The starting design was a 71-residue minibinder that laid two helices across the β-strands of its target, a DUF1330 domain-containing protein from Burkholderiales.

Target sequence: MVAYVVAHVEVVDGIGYEEYSQKVSATIEAYGGRSIARGGATEVLEGEAPGRWVLLEFPSMAQLKTWWDSPEYLPLRAIRARTAKSLLVATEGV

Starting design: SEEEERAALRRELARLYRQMQSVFSNIESAVEESRQSDGKRGRFAREEIASLAKEFIRLMMRAHAAKKKLQ

Structure prediction before any mutation:
């Protein structure tokens, strides 16, 4: 069953976050994932949502969790945690 | 006309983005409730998070499809 990451990321240290933004896609792809709605979902014409929404798709929850704890992603996960306010939720979809 | 169709798609995207903002705010609230609650309340909050996440996914996929039509 396909699995998803639904996330909101509010960057607080743009310089420190740059490494994450440049490298994260390759780690996602390495574990069979893909980004569905990066960038486009952040067009808030009016409101108070000062971040971006992210949707990632993986072939399974197992692949998603393997990526989450992978040696490729873990260093980037640490960068994101210290350079951004974020909430990430993993769920299986139909 | 083509221009009217494109304008309608842009209005649809604006609506979808507002709905996504609202749904994600509800996810944030449910996550906070799950951290403060044990037992049955925690399970209900986690089920709510899963339901809201699926709604958010559906909205994002509709927004993605609308954006592709605006190409």

The binder's first helix brought Met20, Gln21, Phe24 and Val31 against a target surface that included Val6, His8, Trp53 and Leu87. Its second helix ran a stripe of mostly nonpolar residues, from Ile49 to Met61, over the strands, and His64 made a hydrogen bond to the backbone of target Ile36. All structures and outcomes here were computed, and remain plausible predictions untested by experiment.

## Mutant 1: A53Y

A53Y scored far below the starting design, which served as the first working design. Binder Ala53 had rested against target Thr91, and with tyrosine there the binder could not be placed reliably. A methyl group fits where two surfaces approach closely, and the phenol ring probably lacked room.

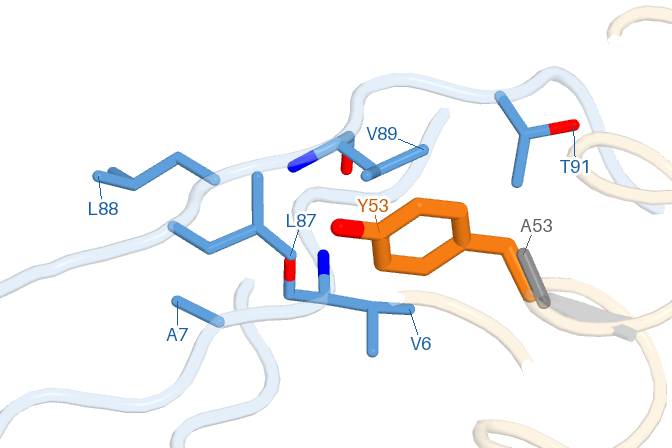
A53Y overlaid on the earlier pose near target Val89 and Thr91, with the old side chain gray, the new one orange and target residues blue, as in all close-ups. Only one of the repeated predictions is pictured each time, with dashes for its possible hydrogen bonds; the description keeps to bonds found in a majority of the models.

## Mutant 2: F24L+I57G+M60H

With F24L+I57G+M60H, computed binding went down sharply. On the target, Phe24 had touched Val6, Ala7, His8, Trp53 and Leu87; Ile57 had covered Tyr4, Val6 and Leu55; and Met60 had met Ala37, Trp53 and Leu55. No dependable pose remained. Each substitution gave up nonpolar surface, but their shares of the loss could not be separated.

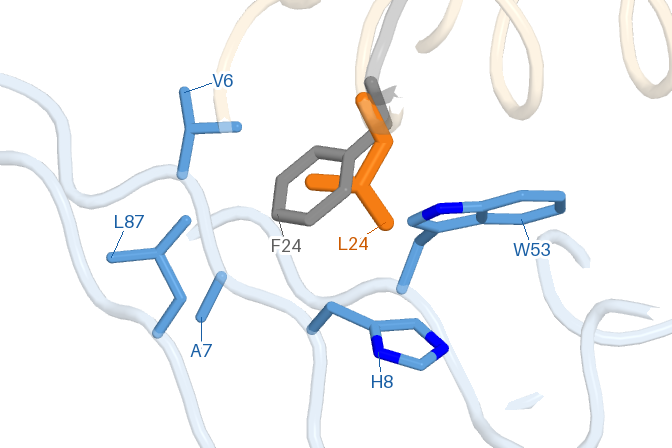
F24L overlaid on the earlier pose, with target Val6, His8, Trp53 and Leu87.

## Mutant 3: F24D

F24D was expected to hurt badly. It exchanged the ring lying between target Trp53 and Leu87 for a short carboxylate, and the binding mode became uncertain. Aspartate would leave much of that space empty, and shedding its water in largely nonpolar surroundings would be costly.

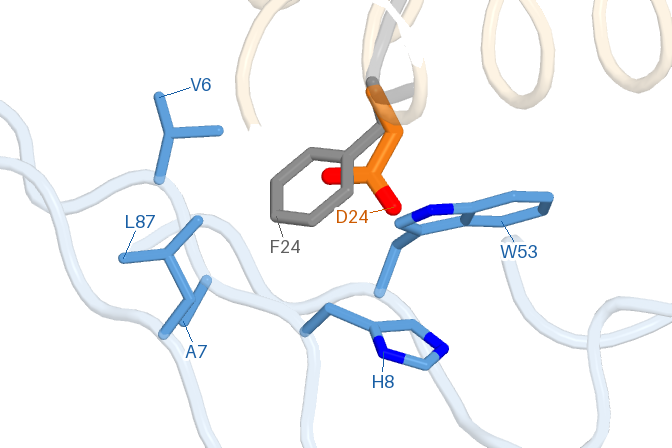
F24D overlaid on the earlier pose, among target Val6, His8, Trp53 and Leu87.

## Mutant 4: V31W+K54N+H64Y

The modelled interaction got weaker with V31W+K54N+H64Y. Val31 had leaned on target Leu87, Lys54 had grazed target Thr91 and Glu92, and His64 had supplied the hydrogen bond to the target backbone. The mutant had no well-defined placement, so crowding by tryptophan or loss of that bond remained only possible causes.

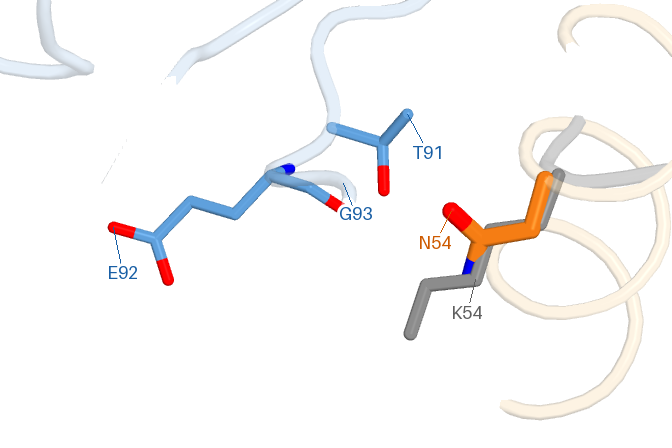
K54N overlaid on the earlier pose, beside target Thr91, Glu92 and Gly93.

## Mutant 5: F56E

F56E was expected to be a much weaker binder. Phe56 had covered target Val6 and Trp53, and the glutamate mutant found no convincing pose. Neither target side chain could compensate for a buried negative charge.

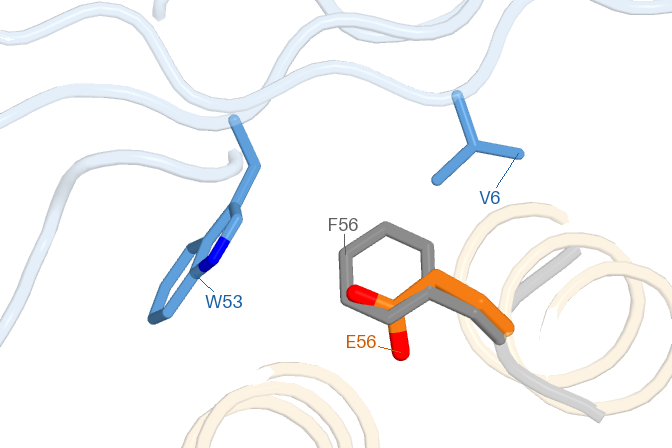
F56E overlaid on the earlier pose, with target Val6 and Trp53.

## Mutant 6: F56Y

F56Y also scored far below the working design. Although tyrosine kept the ring that had met target Val6 and Trp53, the pose was again unreliable. Aromatic character alone was evidently insufficient, perhaps because the added hydroxyl had no room or no hydrogen-bonding partner.

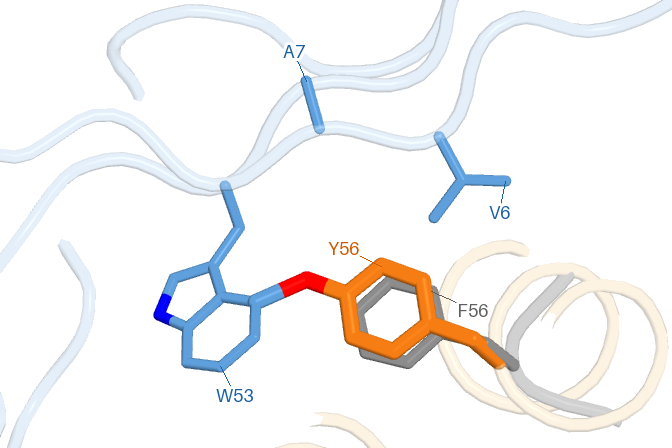
F56Y with target Val6, Ala7 and Trp53.

## Mutant 7: Q21R

Q21R left computed binding about where it was. Arginine lay against target Trp53 just as glutamine had. Both can offer methylene groups to a ring while keeping a polar tip in water, which may explain the tolerance. The working design kept Gln21.

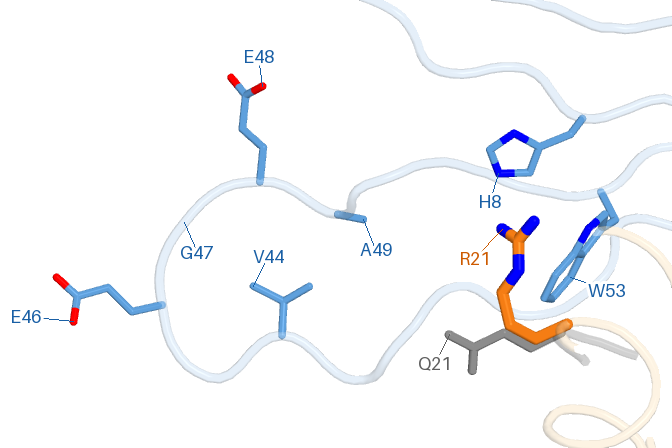
Q21R with target Trp53, Glu46 and Glu48.

## Mutant 8: I49V+K54E+F56R

The modelled interaction became far weaker with I49V+K54E+F56R. The substitutions shortened the side chain touching target Val89, reversed a charge near target Glu92, and put a cation in place of the ring on target Val6 and Trp53. The binder's position was left in doubt. Losing Phe56 might have sufficed, given the earlier mutants there, but it was not isolated here.

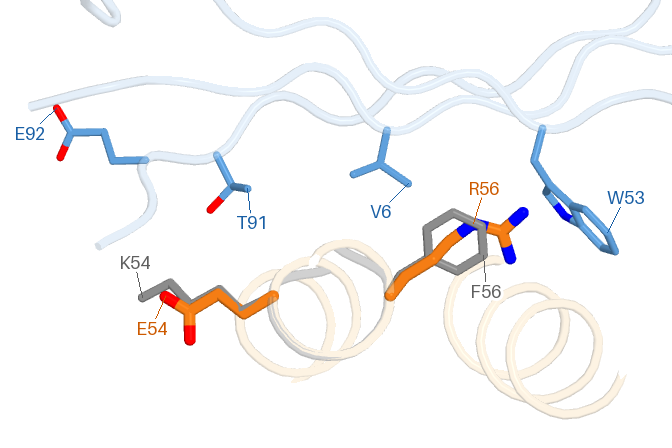
F56R and K54E overlaid on the earlier pose, with target Val6, Trp53, Thr91 and Glu92.

## Mutant 9: I57Y

Computed binding fell steeply with I57Y. Isoleucine had nestled among target Tyr4, Val6 and Leu55, whereas tyrosine yielded no trustworthy arrangement. A long, rigid ring was probably too much for a space suited to a compact branched side chain.

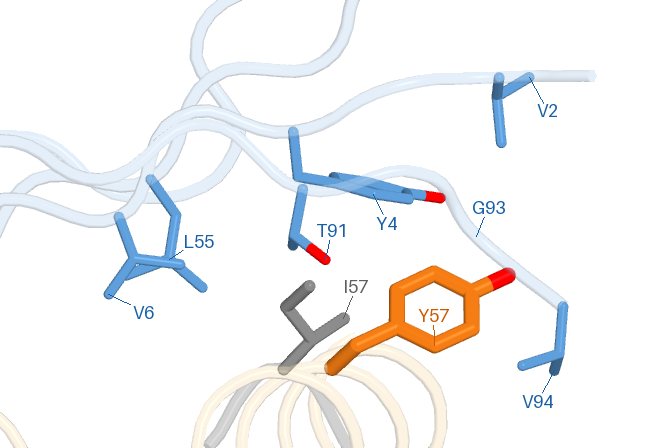
I57Y with target Tyr4, Val6, Leu55 and Val94.

## Mutant 10: E28L

E28L scored far below the working design. Glu28 had only brushed target His8 and Leu87, yet the leucine mutant could not be positioned with confidence. Such light contacts did not explain so large a loss.

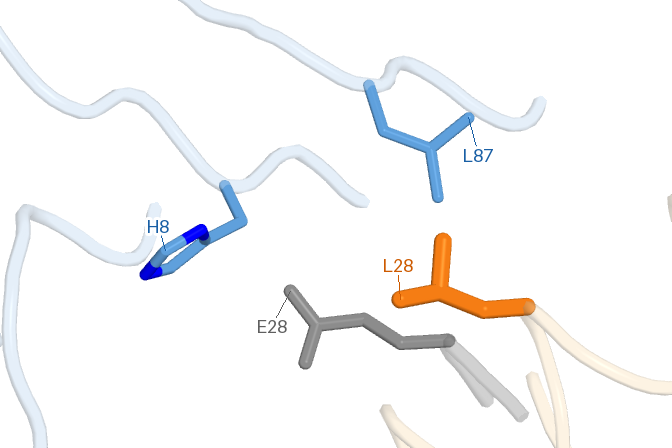
E28L with target His8 and Leu87.

## Mutant 11: F24W

F24W was expected to be a much stronger binder. Tryptophan touched the same target residues as phenylalanine: Val6, Ala7, His8, Trp53 and Leu87. The gain therefore seemed to come from fuller coverage of an existing site, with the broad indole burying more surface than a phenyl ring. This mutant became the working design.

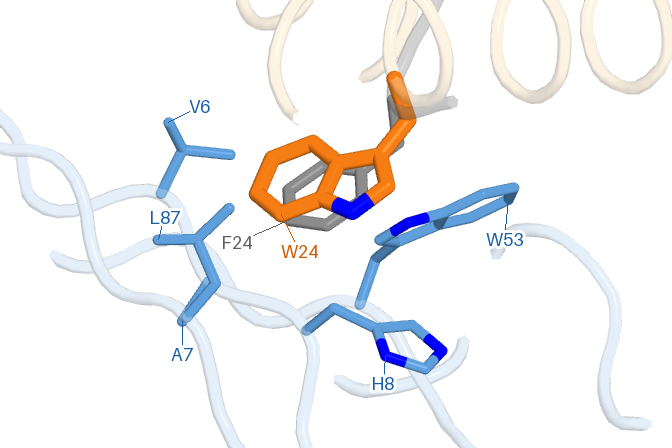
F24W among target Val6, Ala7, His8, Trp53 and Leu87.

## Mutant 12: E55V+I57V+M61L

E55V+I57V+M61L scored about level with the working design and was not kept. Binder position 55 made no lasting target contact in either form. Val57 retained the isoleucine's contacts with target Tyr4, Leu55 and Val94. Leu61 still met target Leu55 but reached Ile36 where methionine had touched Tyr4. The nonpolar patch was rearranged with little net effect.

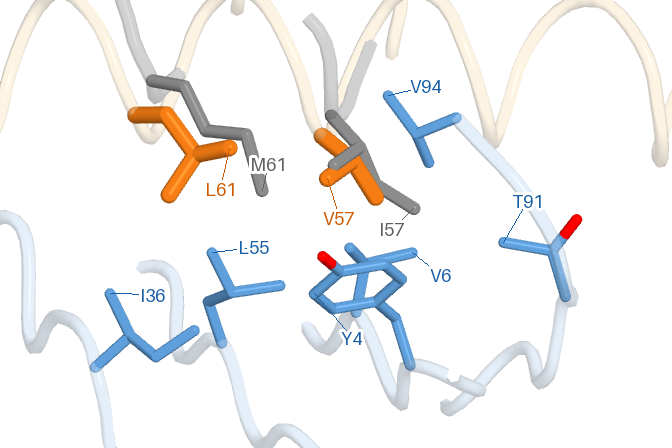
I57V and M61L with target Tyr4, Ile36, Leu55 and Val94.

## Mutant 13: F44E+I57V+M61L

Computed binding went up with F44E+I57V+M61L. Leu61 again traded target Tyr4 for Ile36, and Val57 now touched target Val6 as well as Tyr4, Leu55 and Val94. Neither Phe44 nor Glu44 engaged the target steadily.

This mutant differed from the previous one only at binder positions 44 and 55, both away from the interface. Glutamate favors helices more than valine does and tolerates water better than phenylalanine, so an indirect effect was plausible, though no single substitution could be credited. All three were carried into the working design.

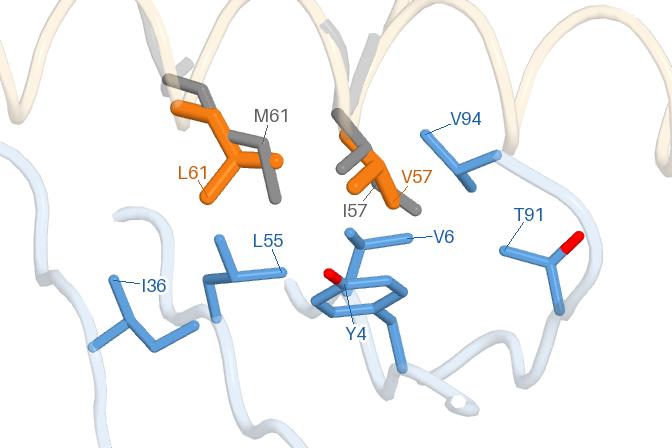
I57V and M61L with target Tyr4, Val6, Ile36, Leu55 and Val94.

## Mutant 14: Y17R+E32R+A65G

The modelled interaction was essentially unchanged by Y17R+E32R+A65G. Tyr17 had skimmed target Gly40 and Trp53, and arginine skimmed Ala41 and Trp53. Binder positions 32 and 65 stayed clear of the target. Binder Lys54 lost a contact with target Val94 at no evident net cost. None of these substitutions was adopted.

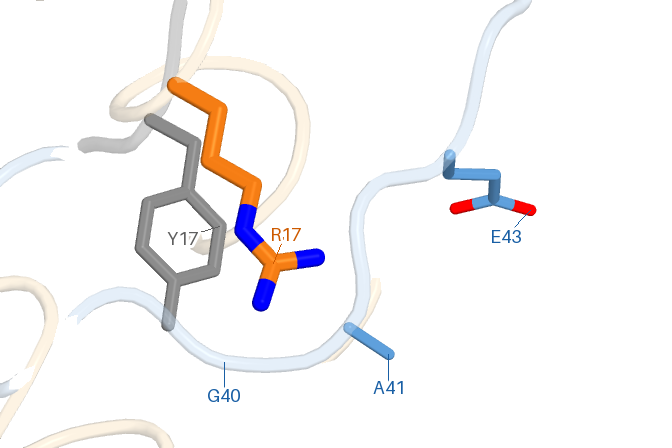
Y17R near target Gly40, Ala41 and Glu43.

## Mutant 15: W24Q

W24Q scored far below the working design. Glutamine formed hydrogen bonds to target His8 and Trp53 but gave up the indole's contacts with Val6, Ala7 and Leu87. Elsewhere, binder Tyr17, Ile27 and Lys54 gained interactions with target Trp53, Leu87 and Thr91, respectively, while binder Val31 left Leu87 and Lys54 left Val94. The new polar bonds apparently could not repay the lost nonpolar burial.

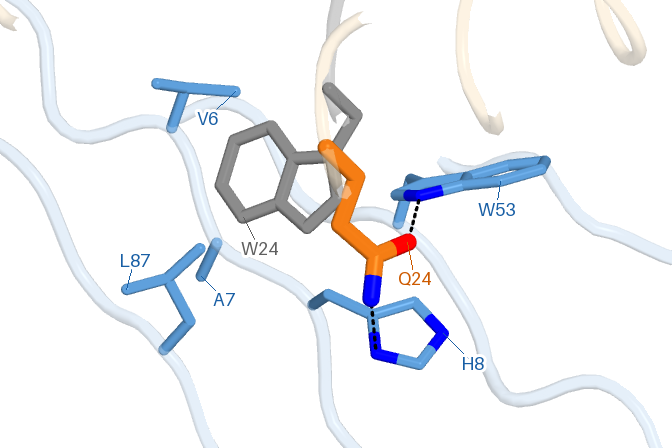
W24Q with target Val6, His8, Trp53 and Leu87.

## Mutant 16: Y17R

On its own, Y17R was expected neither to help nor to hurt. Arginine kept a glancing contact with target Trp53 and lost the one with Gly40, consistent with a rim position that contributed little. Tyr17 was retained.

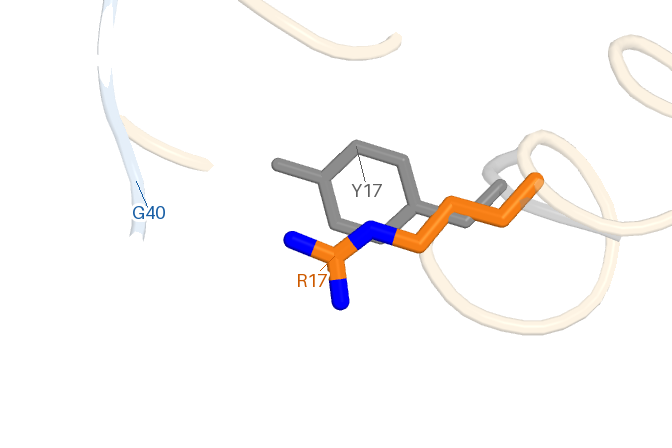
Y17R near target Gly40.

## Mutant 17: R58W

R58W was expected to be a weaker binder. Arginine and tryptophan both lay against Val94, the target's last residue, so the contacts offered no explanation. A flexible, charged side chain may simply have suited this edge better than a bulky ring.

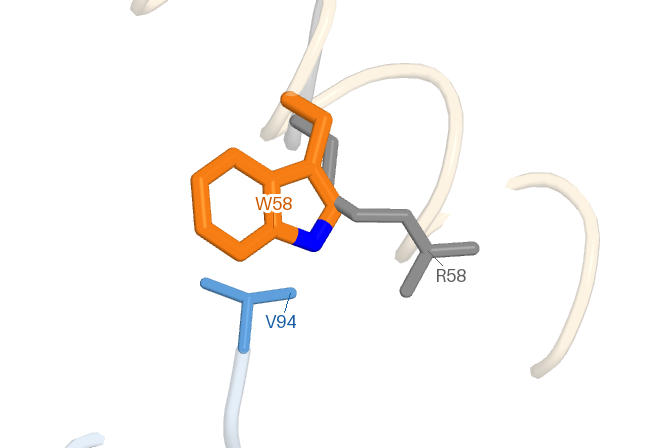
R58W beside target Val94.

## Mutant 18: W24K

Computed binding dropped a long way with W24K. Lysine still reached target His8, Trp53 and Leu87, but missed Val6 and Ala7. Binder Tyr17, Ile27 and Ala53 picked up contacts with target Trp53, Leu87 and Val89, respectively, and binder Val31 lost Leu87. A slender, charged chain seemed a poor replacement for a flat ring that spanned the site.

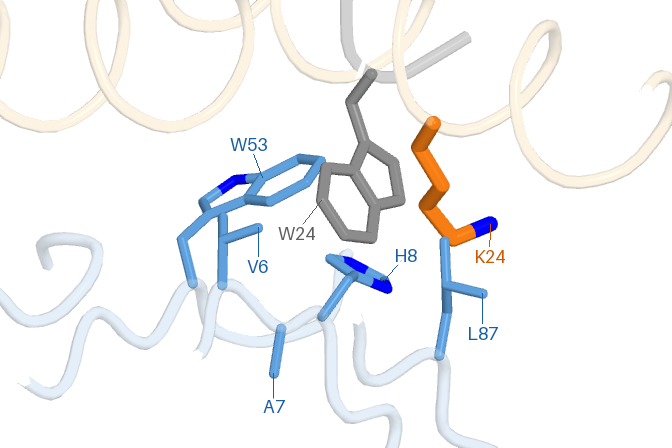
W24K with target Val6, Ala7, His8, Trp53 and Leu87.

## Mutant 19: M20I+Q21F+W24Y

M20I+Q21F+W24Y made the modelled interaction much weaker. Ile20 preserved the contact with target Trp53, while Phe21 moved from Trp53 to target Ala49. Tyr24 hydrogen-bonded to target His8 and touched Trp53, but no longer reached Val6, Ala7 or Leu87. Binder Met60 also parted from target Val54. The reduced coverage resembled that of W24Q, although the other two substitutions may have contributed.

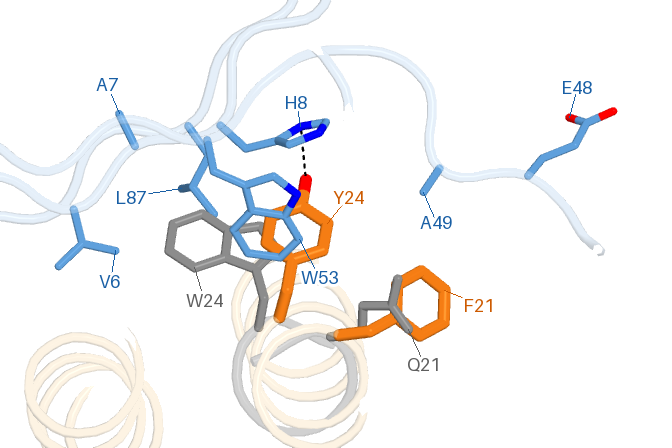
W24Y and Q21F with target His8, Ala49, Trp53 and Leu87.

## What the target wants from a binder

The best design was mutant 13, which carried F24W+F44E+I57V+M61L relative to the start. It scored far above the starting design, and its interface was predicted with confidence.

Final design: SEEEERAALRRELARLYRQMQSVWSNIESAVEESRQSDGKRGREAREEIASLAKEFVRLMLRAHAAKKKLQ

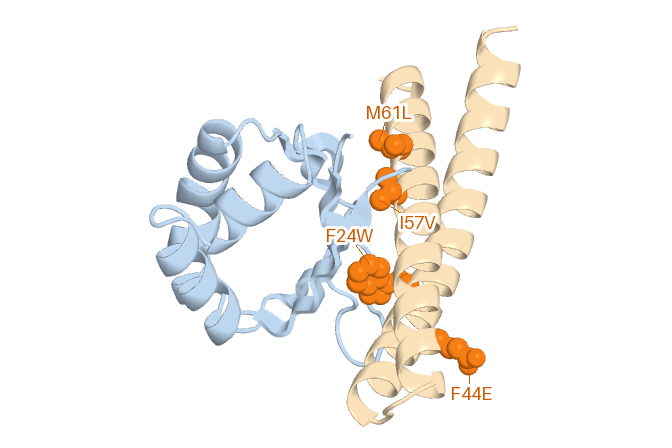
The final complex, with the target pale blue, the binder pale orange and the side chains that differ from the start shown as orange spheres.

The predictions favored a closely fitted nonpolar face on the target's strands. Binder position 24 needed a broad aromatic group spanning target Val6, Ala7, His8, Trp53 and Leu87. Tryptophan did best, while polar or charged replacements fared poorly even when they made hydrogen bonds. Position 56 favored phenylalanine against target Val6 and Trp53, and did not accept even tyrosine. Position 53 favored a small residue opposite target Thr91, and position 57 a compact branched one, isoleucine or valine, beside target Tyr4 and Leu55.

Binder Met20, Val31, Ile49, Met60 and Leu61 extended this face, and His64 added a hydrogen bond to the target backbone, though none was tested alone. Positions 17 and 21 accepted arginine without gain. The predictions argued against charge at positions 24 and 56, large rings at 53 and 57, and replacing the peripheral Glu28 with leucine or Arg58 with tryptophan. Added bulk was rewarded only at position 24, where the target apparently had room for it.